# An antibody Fv against adenosylcobinamide kinase

The target was adenosylcobinamide kinase from Eubacteriales: MILIIGGNSQGKLQFAQEMLQIENEMISDGGTCQLEEAFEKPLLNNLHLLISRLKQQGLDPYSFIEQGIENKPEITIICDELGLGVVPIDREERELQELTGRLLCDLARRAAQVYRVHCSIPVKIKG

The starting Fv, numbered sequentially along each chain, was: VH: QVQLVQSGAEVKKPGASVKVSCKAFGYTFTDYLIHWVRQAPGQGLEWVGWILPHDGITNYAQKFQGRVTMTRDTSISTAYMELSRLRSDDTAVYYCARSHLSVPIFNIWGQGTMVTVSS VL: DIQMTQSPSSVSASVGDRVTIACRASESVRKFLNWYQQRPGKAPQLLIRAASRLQSGVPSRFSGSGSGTDFTLTINSLQPEDFATYYCQQFWRTPLTFGGGTKLEIK

In silico complex, binder last:
Amino acid sequence: MILIIGGNSQGKLQFAQEMLQIENEMISDGGTCQLEEAFEKPLLNNLHLLISRLKQQGLDPYSFIEQGIENKPEITIICDELGLGVVPIDREERELQELTGRLLCDLARRAAQVYRVHCSIPVKIKG
Amino acid sequence: QVQLVQSGAEVKKPGASVKVSCKAFGYTFTDYLIHWVRQAPGQGLEWVGWILPHDGITNYAQKFQGRVTMTRDTSISTAYMELSRLRSDDTAVYYCARSHLSVPIFNIWGQGTMVTVSS
Amino acid sequence: DIQMTQSPSSVSASVGDRVTIACRASESVRKFLNWYQQRPGKAPQLLIRAASRLQSGVPSRFSGSGSGTDFTLTINSLQPEDFATYYCQQFWRTPLTFGGGTKLEIK
């Protein structure tokens, strides 16, 4: 799979759409898609929001995402890098930040290509 | 220029195996999927499967599961498809084709390899 | 598996004619459909990606439309080089599947 990471609103989605030459119909939004459809399209945007939704429903994000990638190992995934600032006071927010960080490390090890996007400038950091 | 170059035609007997090669030129071999698609004489196109050269992960059509093996050698930018226990209805032209990882749109095709299975 | 059915299986037409080729999926493939052209003895070539997006270098007389289960390829003002076999292909789910082909012949 391909992993695209960066801070919020850094141009990750635009970069992915240009790289893959795809349109909105080919994108799942981790914040709003039906959970069972999250890994069915070529591009999954906002993985960090999907992780939050899975936790809220009492599902294990590791198992869910691992199964999704096993079913579609060629997928492109976009995720915000969380925790680039102050440590959150709220316990649930800290736990989400730590979980997302661990998941990103695992995904980066598995990915064929990893891109980091900063201010609309993509840098290929693996592959 | 970006291209895929396949190995030459093969004639096999029923029960044998065949291994077709597909060498990539002009691009980073490990960044793209390689698909295999076959076409029986006078018939349409049939997808066999794909390989991701980066890590060797494969996805086979169920019809070929257990008879097909796809491999690659990244040092020479070459993908392989091996089909075992050949039958006369495996007679076809076998194409390799490239796509982006996430989008199986076949924009670059090899020239095809004719495999003839006859007794 | 998602079955792709093309119609007609063959069509005879003259240079300058307008031709429409239909492709139907057994279940929704949304817009995840490509069209290929294959000339005799040659590998297929991509014409249209994602139902309606024209591949770079393909003449504008080719167009694609549809979504869900019903798709069409239209060729306006046929040229001599357009006489070939045309295939649709879905990429919504594996196994990737092709239509049976439509052979376009000179009348």
């Amino acid at each position: 799979m391909i992993l695209i990471i960066g801070g919020n609103s850094q141009g990750k989605l635009q970069f992915a759409q240009e790289m893959l030459q795809i349109e909105n119909e080919m994108i799942s939004d981790g914040g709003t898609c039906q959970l069972e459809e999250a890994f069915e399209k070529p591009l999954l945007n906002n993985l960090h929001l999907l992780i939050s939704r899975l936790k809220q429903q009492g599902l294990d994000p590791y198992s869910f995402i691992e199964q999704g990638i096993e079913n579609k190992p060629e997928i492109t995934i976009i995720c915000d890098e969380l925790g680039l600032g102050v440590v959150p006071i709220d316990r649930e927010e800290r736990e989400l930040q730590e979980l997302t960080g661990r998941l990103l490390c695992d995904l980066a090890r598995r990915a064929a290509q990893v891109y980091r996007v900063h201010c609309s400038i993509p840098v290929k950091i693996k592959g | 220029q970006v291209q895929l170059v396949q190995s030459g035609a093969e004639v096999k007997k029923p029960g044998a195996s065949v291994k077709v090669s597909c060498k990539a030129f002009g691009y980073t071999f490990t960044d793209y999927l390689i698909h295999w698609v076959r076409q029986a004489p006078g018939q349409g196109l049939e997808w066999v499967g794909w390989i991701l050269p980066h890590d060797g992960i494969t996805n086979y059509a169920q019809k070929f599961q257990g008879r097909v093996t796809m491999t690659r050698d990244t040092s020479i930018s070459t993908a392989y498809m091996e089909l075992s226990r050949l039958r006369s209805d495996d007679t076809a032209v076998y194409y390799c084709a490239r796509s982006h990882l996430s989008v199986p749109i076949f924009n670059i095709w090899g020239q095809g390899t004719m495999v003839t299975v006859s007794s | 598996d998602i079955q792709m059915t093309q119609s007609p299986s063959s069509v005879s037409a003259s240079v300058g004619d307008r031709v429409t080729i239909a492709c139907r999926a057994s279940e929704s493939v949304r817009k995840f459909l490509n069209w290929y052209q294959q000339r005799p003895g040659k590998a297929p070539q991509l014409l249209i990606r994602a139902a309606s997006r024209l591949q770079s270098g393909v003449p504008s007389r080719f167009s694609g439309s549809g979504s869900g289960t019903d798709f069409t390829l239209t060729i306006n003002s046929l040229q001599p080089e357009d006489f070939a076999t045309y295939y649709c292909q879905q990429f919504w789910r594996t196994p990737l599947t092709f239509g049976g082909g439509t052979k376009l012949e000179i009348k």

Every structure and outcome here was computed from a predicted interface, and none was measured.

## VH CDR3 and its neighbours

The first mutant combined VH L33I and VH V103A. In the starting design, our incumbent, the leucine grazed target E74 and the valine rested on target I22. Predicted affinity was far lower. No reliable pose emerged, so we could not tell which edit mattered.

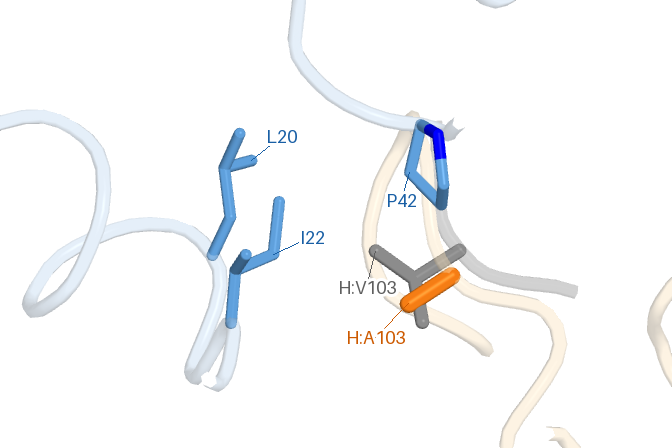
VH V103A, with the old side chain gray, the new one orange, and target L20, I22 and P42 blue. Only one of the repeated predictions is pictured each time, with dashes for its possible hydrogen bonds; the text goes by what most predictions agree on, which may be fewer bonds.

Next came VH S102T with VL A50V. The serine touched target P42 and hydrogen-bonded to E74 and T76, while the alanine brushed target M26. This mutant was expected to bind far less tightly, and could not be placed with confidence. Perhaps the serine's niche had no room for an extra methyl.

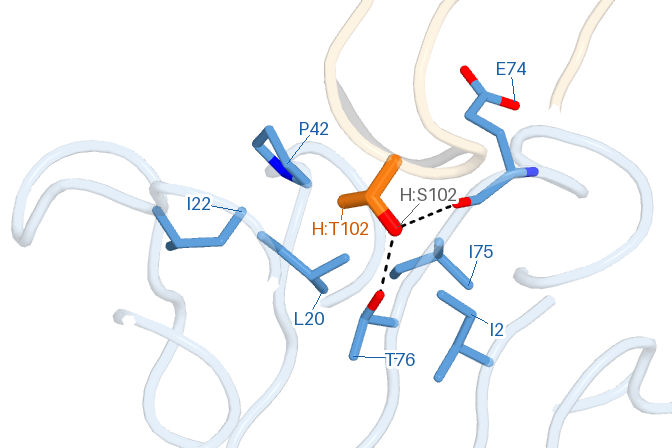
VH S102T among target P42, E74, I75 and T76.

VL F32R replaced a ring lying against target M26 and P42, and VL R49L replaced a framework arginine hydrogen-bonded to target L20 and Q21. With these edits, the modelled interaction was severely undermined. There was no trustworthy pose, but losing either the ring or the hydrogen-bond donor could have been costly.

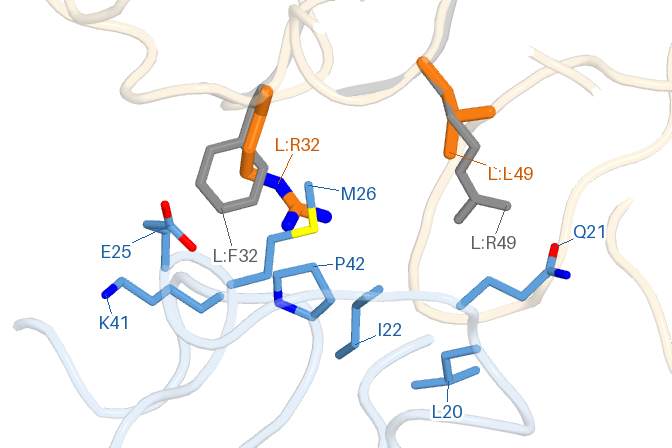
VL F32R and R49L, overlaid on the earlier pose, with target L20, Q21, M26 and P42.

VH L101N changed a leucine touching target I2, and VL A50V again enlarged the alanine near target M26. Predicted affinity was similar, and the incumbent stayed. The asparagine still touched I2, and the valine reached target E23 and M26. VH S102 traded several hydrogen bonds for packing against target E74, so gains and losses may have cancelled. The tolerance of VL A50V here cast suspicion back on VH S102T.

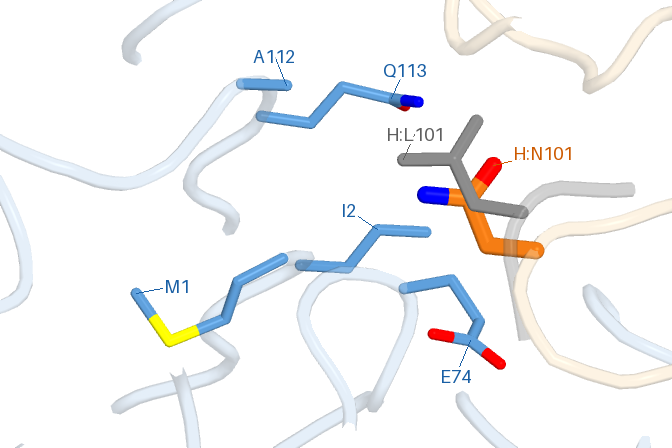
VH L101N beside target M1, I2 and E74.

VH V103L lengthened the valine on target I22, while VL R49H shortened the residue bonded to target L20 and Q21. This mutant was expected to bind far more weakly. Histidine may have lacked arginine's reach, though no dependable pose was available to check.

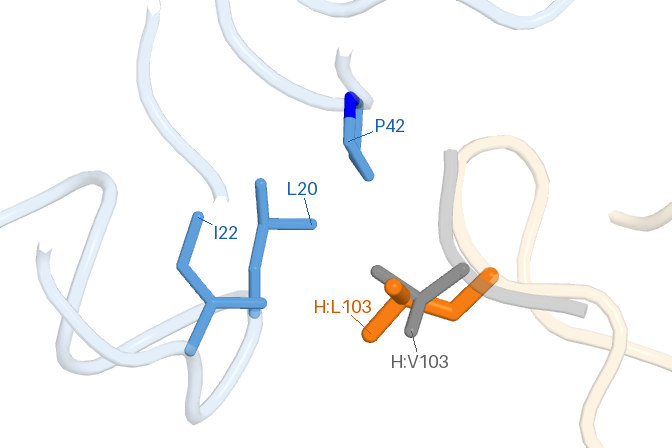
VH V103L with target L20, I22 and P42.

VH L101I reshaped the side chain on target I2, and VH P104H replaced a proline with no lasting target contact. The modelled interaction was reinforced, and both edits passed into a new incumbent. The isoleucine kept I2 and added target E74, which the histidine both touched and hydrogen-bonded. Engaging that glutamate from both positions probably outweighed a lost salt bridge between VL K31 and target E25.

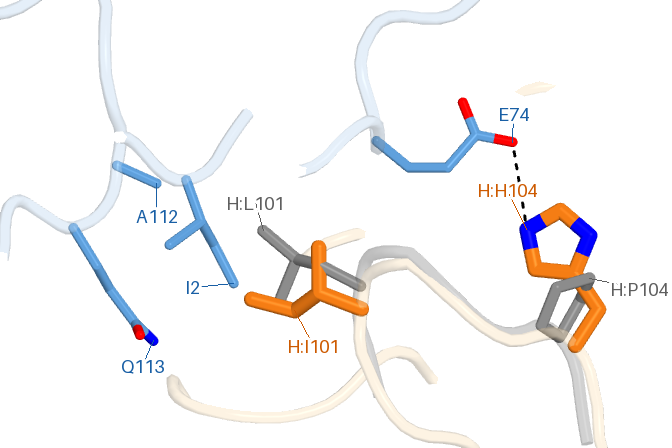
VH L101I and P104H with target I2 and E74.

## VH CDR2 and the target loop around E74

VH H54N altered a histidine resting on target A112. It came with VH S102I, at the serine that now touched target L20 and bonded to E74 and T76. Predicted affinity was far below the incumbent's, with no credible pose. Isoleucine, branched like threonine and lacking a hydroxyl, may have crowded the serine's site.

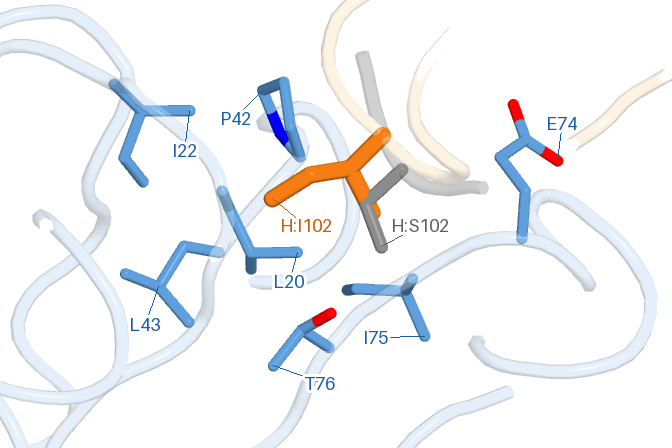
VH S102I among target L20, P42, E74 and T76.

VH W50L removed an indole lying across target P73 and E74, and VL R53Q neutralized an arginine paired with target E23. The mutant was expected to hold the target far less tightly. The leucine found no stable partner, and the glutamine touched and hydrogen-bonded E23 without a salt bridge. VL K31 regained its bridge to target E25, apparently too little to repay the lost surface and charge.

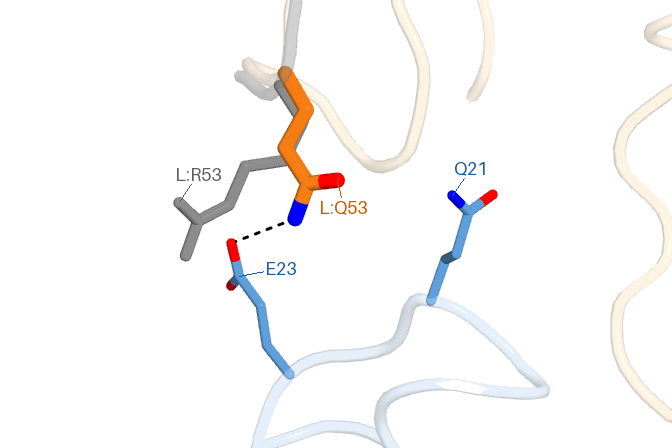
VL R53Q beside target Q21 and E23.

VH W50R put a charge in place of that same indole, while VH S102W replaced the serine bonded to target E74 and T76. The computed interaction was badly undermined, and the complex could not be modelled reliably. Tryptophan was plausibly too large for VH 102, although lost packing at VH 50 could also have contributed.

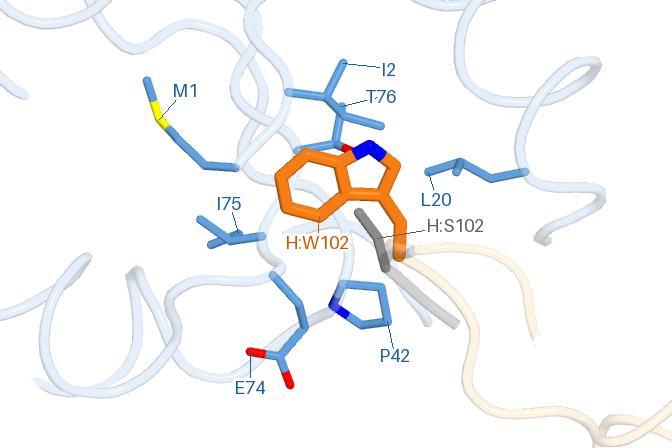
VH S102W, overlaid on the earlier pose, with target L20, P42, E74 and T76.

## The target's M19 to M26 stretch and the charged contacts

VH H100Y changed a histidine that skimmed target M19 and L20, and VH V103Y changed the valine seated on target L20 and I22. Predicted affinity was far lower. VH Y100 made only glancing contact, while VH Y103 lay against target Q21 and M26 instead. Its ring probably could not fit the hydrophobic spot that valine had occupied.

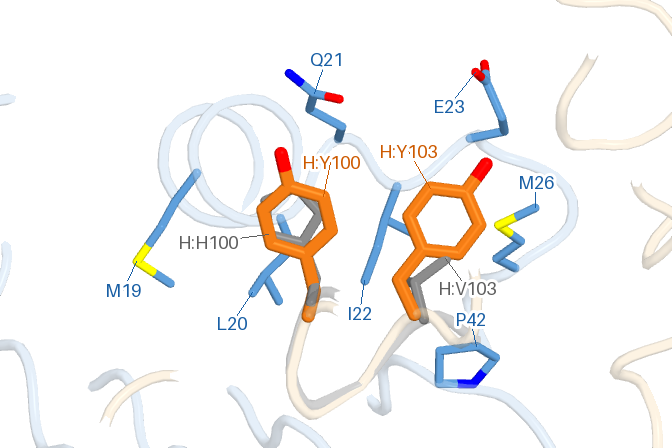
VH H100Y and V103Y with target M19, L20, Q21, I22 and M26.

VL K31Q replaced a lysine against target E25, and VL A50L enlarged the alanine just reaching target M26. This mutant was expected to bind much more weakly. The leucine met target E23 and M26, but the glutamine scarcely reached E25 and the pose moved. VH I57 left target P73, VH S102 left target L20, and VL R49 lost a hydrogen bond to target Q21. The leucine's bulk may have levered the Fv out of position.

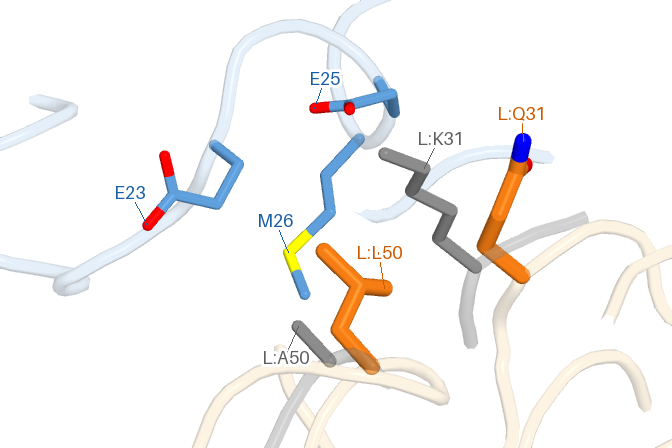
VL K31Q and A50L with target E23, E25 and M26.

VH D31N neutralized an aspartate that hydrogen-bonded to target Q113 and formed a salt bridge with K124. Alongside it, VL R53K swapped the cation paired with target E23. The modelled interaction was undermined. The lysine preserved its salt bridge, whereas the asparagine had only a backbone hydrogen bond to Q113. Losing the K124 pairing was a likely cost, although VL R49 also lost contacts with target Q21.

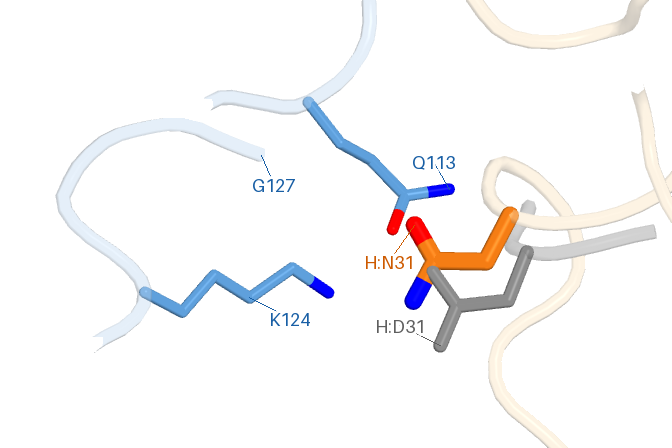
VH D31N beside target Q113 and K124.

## Around the target's I2, P42 and E74

VH S102H replaced the serine bonded to target E74 and T76, and VH H104Y replaced the histidine bonded to E74. Predicted affinity was far lower, and no convincing pose was found. Two enlarged side chains near the same glutamate may have been more than the site could hold.

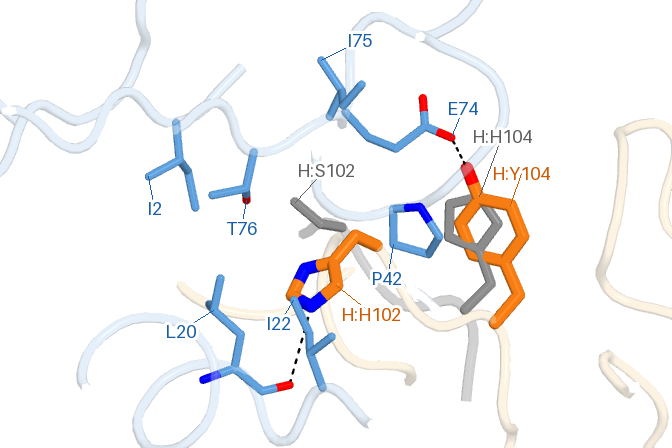
VH S102H and H104Y with target P42, E74, I75 and T76.

VH I101L restored leucine where isoleucine touched target I2 and E74, and VH V103L extended the valine on target L20 and I22. The mutant was expected to bind less tightly than the incumbent. VH L103 added target P42, but VH L101 and VH W50 both lost E74, and VL R49 no longer lay against target Q21. Those losses seemed to outweigh the gains.

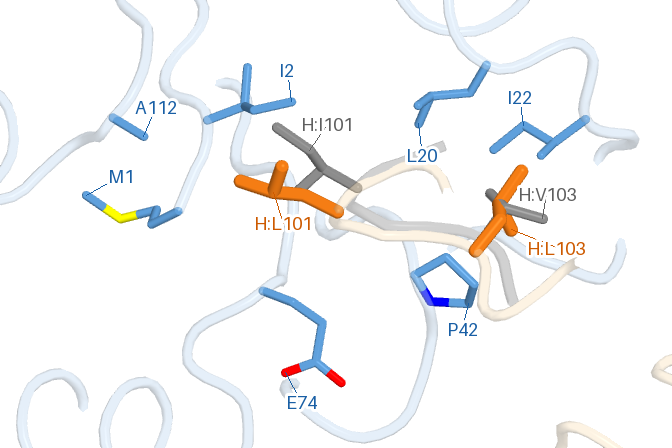
VH I101L and V103L with target I2, L20, I22, P42 and E74.

VH I101Y put an aromatic ring at the position touching target I2 and E74, and VL F91W enlarged the ring on target M26. The computed interaction was reinforced, and this mutant became the incumbent. The tyrosine spanned target M1, I2, E74 and A112, while the tryptophan covered M26 and P42. VH L52 gained target P73, and VH S102 exchanged hydrogen bonds to the backbone of target E74 and T76 for one to that of P42. Both rings added surface while keeping the old partners, a likely reason for the gain, though neither was tested alone.

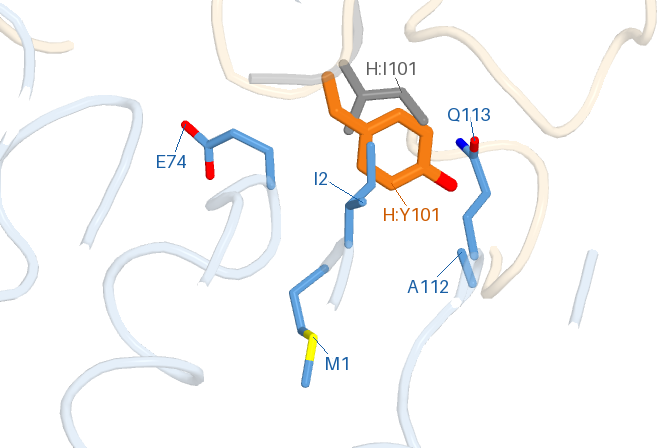
VH I101Y with target M1, I2, E74 and A112.

VH L52Y enlarged the leucine on target P73 and E74, while VL W91K replaced the indole over target M26 and P42. This mutant was expected to bind far less tightly, and its placement was uncertain. A charge on that nonpolar patch, or crowding near P73, could have been responsible.

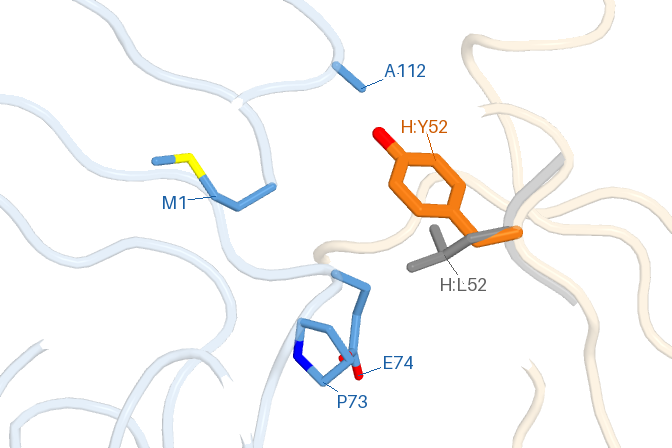
VH L52Y, overlaid on the earlier pose, with target M1, P73, E74 and A112.

VH Y101L removed the ring spanning target M1, I2, E74 and A112, and VH S102A removed the hydroxyl bonded to the backbone of target P42. The modelled interaction was undermined. The leucine missed A112, and the alanine touched P42 and E74 but lost the serine's hydrogen bonds and its contact with target I75. Either edit could explain the decline.

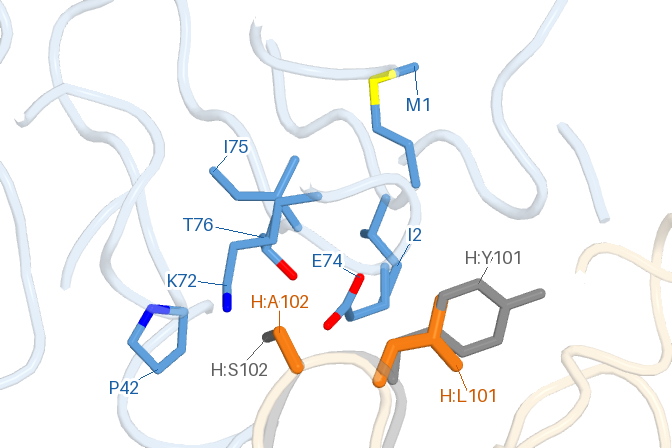
VH Y101L and S102A with target M1, I2, P42, E74 and I75.

## The whole interface

The best design carried VH L101Y, VH P104H and VL F91W relative to the start. It was predicted to bind far better than the starting Fv, with a confidently modelled interface.

Its sequence was: VH: QVQLVQSGAEVKKPGASVKVSCKAFGYTFTDYLIHWVRQAPGQGLEWVGWILPHDGITNYAQKFQGRVTMTRDTSISTAYMELSRLRSDDTAVYYCARSHYSVHIFNIWGQGTMVTVSS VL: DIQMTQSPSSVSASVGDRVTIACRASESVRKFLNWYQQRPGKAPQLLIRAASRLQSGVPSRFSGSGSGTDFTLTINSLQPEDFATYYCQQWWRTPLTFGGGTKLEIK

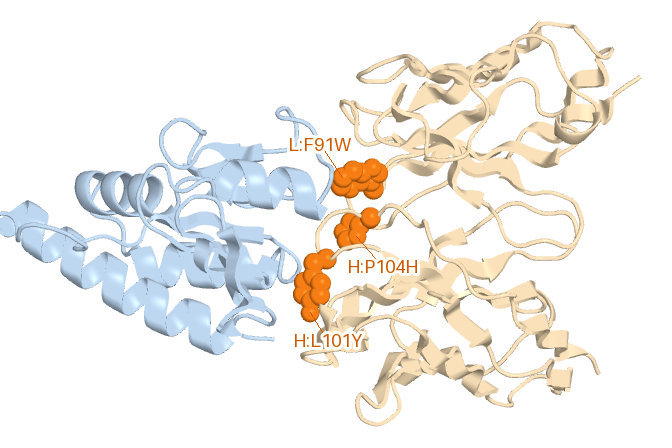
The final complex, with the target pale blue, the binder pale orange, and side chains that differ from the start as orange spheres.

So what did this target want? The predictions favored a VH CDR3 that mixed broad and compact side chains: tyrosine at VH 101 across target M1, I2, E74 and A112, a small hydrogen-bonding serine at VH 102 between target P42 and E74, valine at VH 103 on target L20 and I22, and histidine at VH 104 bonded to target E74.

Around that loop, they favored aromatic rings at VL 32 and VL 91 over target M26 and P42, and tryptophan at VH 50 against target E74. The preferred polar pairings were VH D31 with target K124, a cation at VL 53 with target E23, and VL R49 with target L20 and Q21.

Because edits came in pairs, these preferences remained inferences. The predictions argued most consistently against anything larger than serine at VH 102 and against resizing VH V103. They also discouraged trading interface rings for charged or smaller side chains, and removing the charges at VH 31 and VL 53.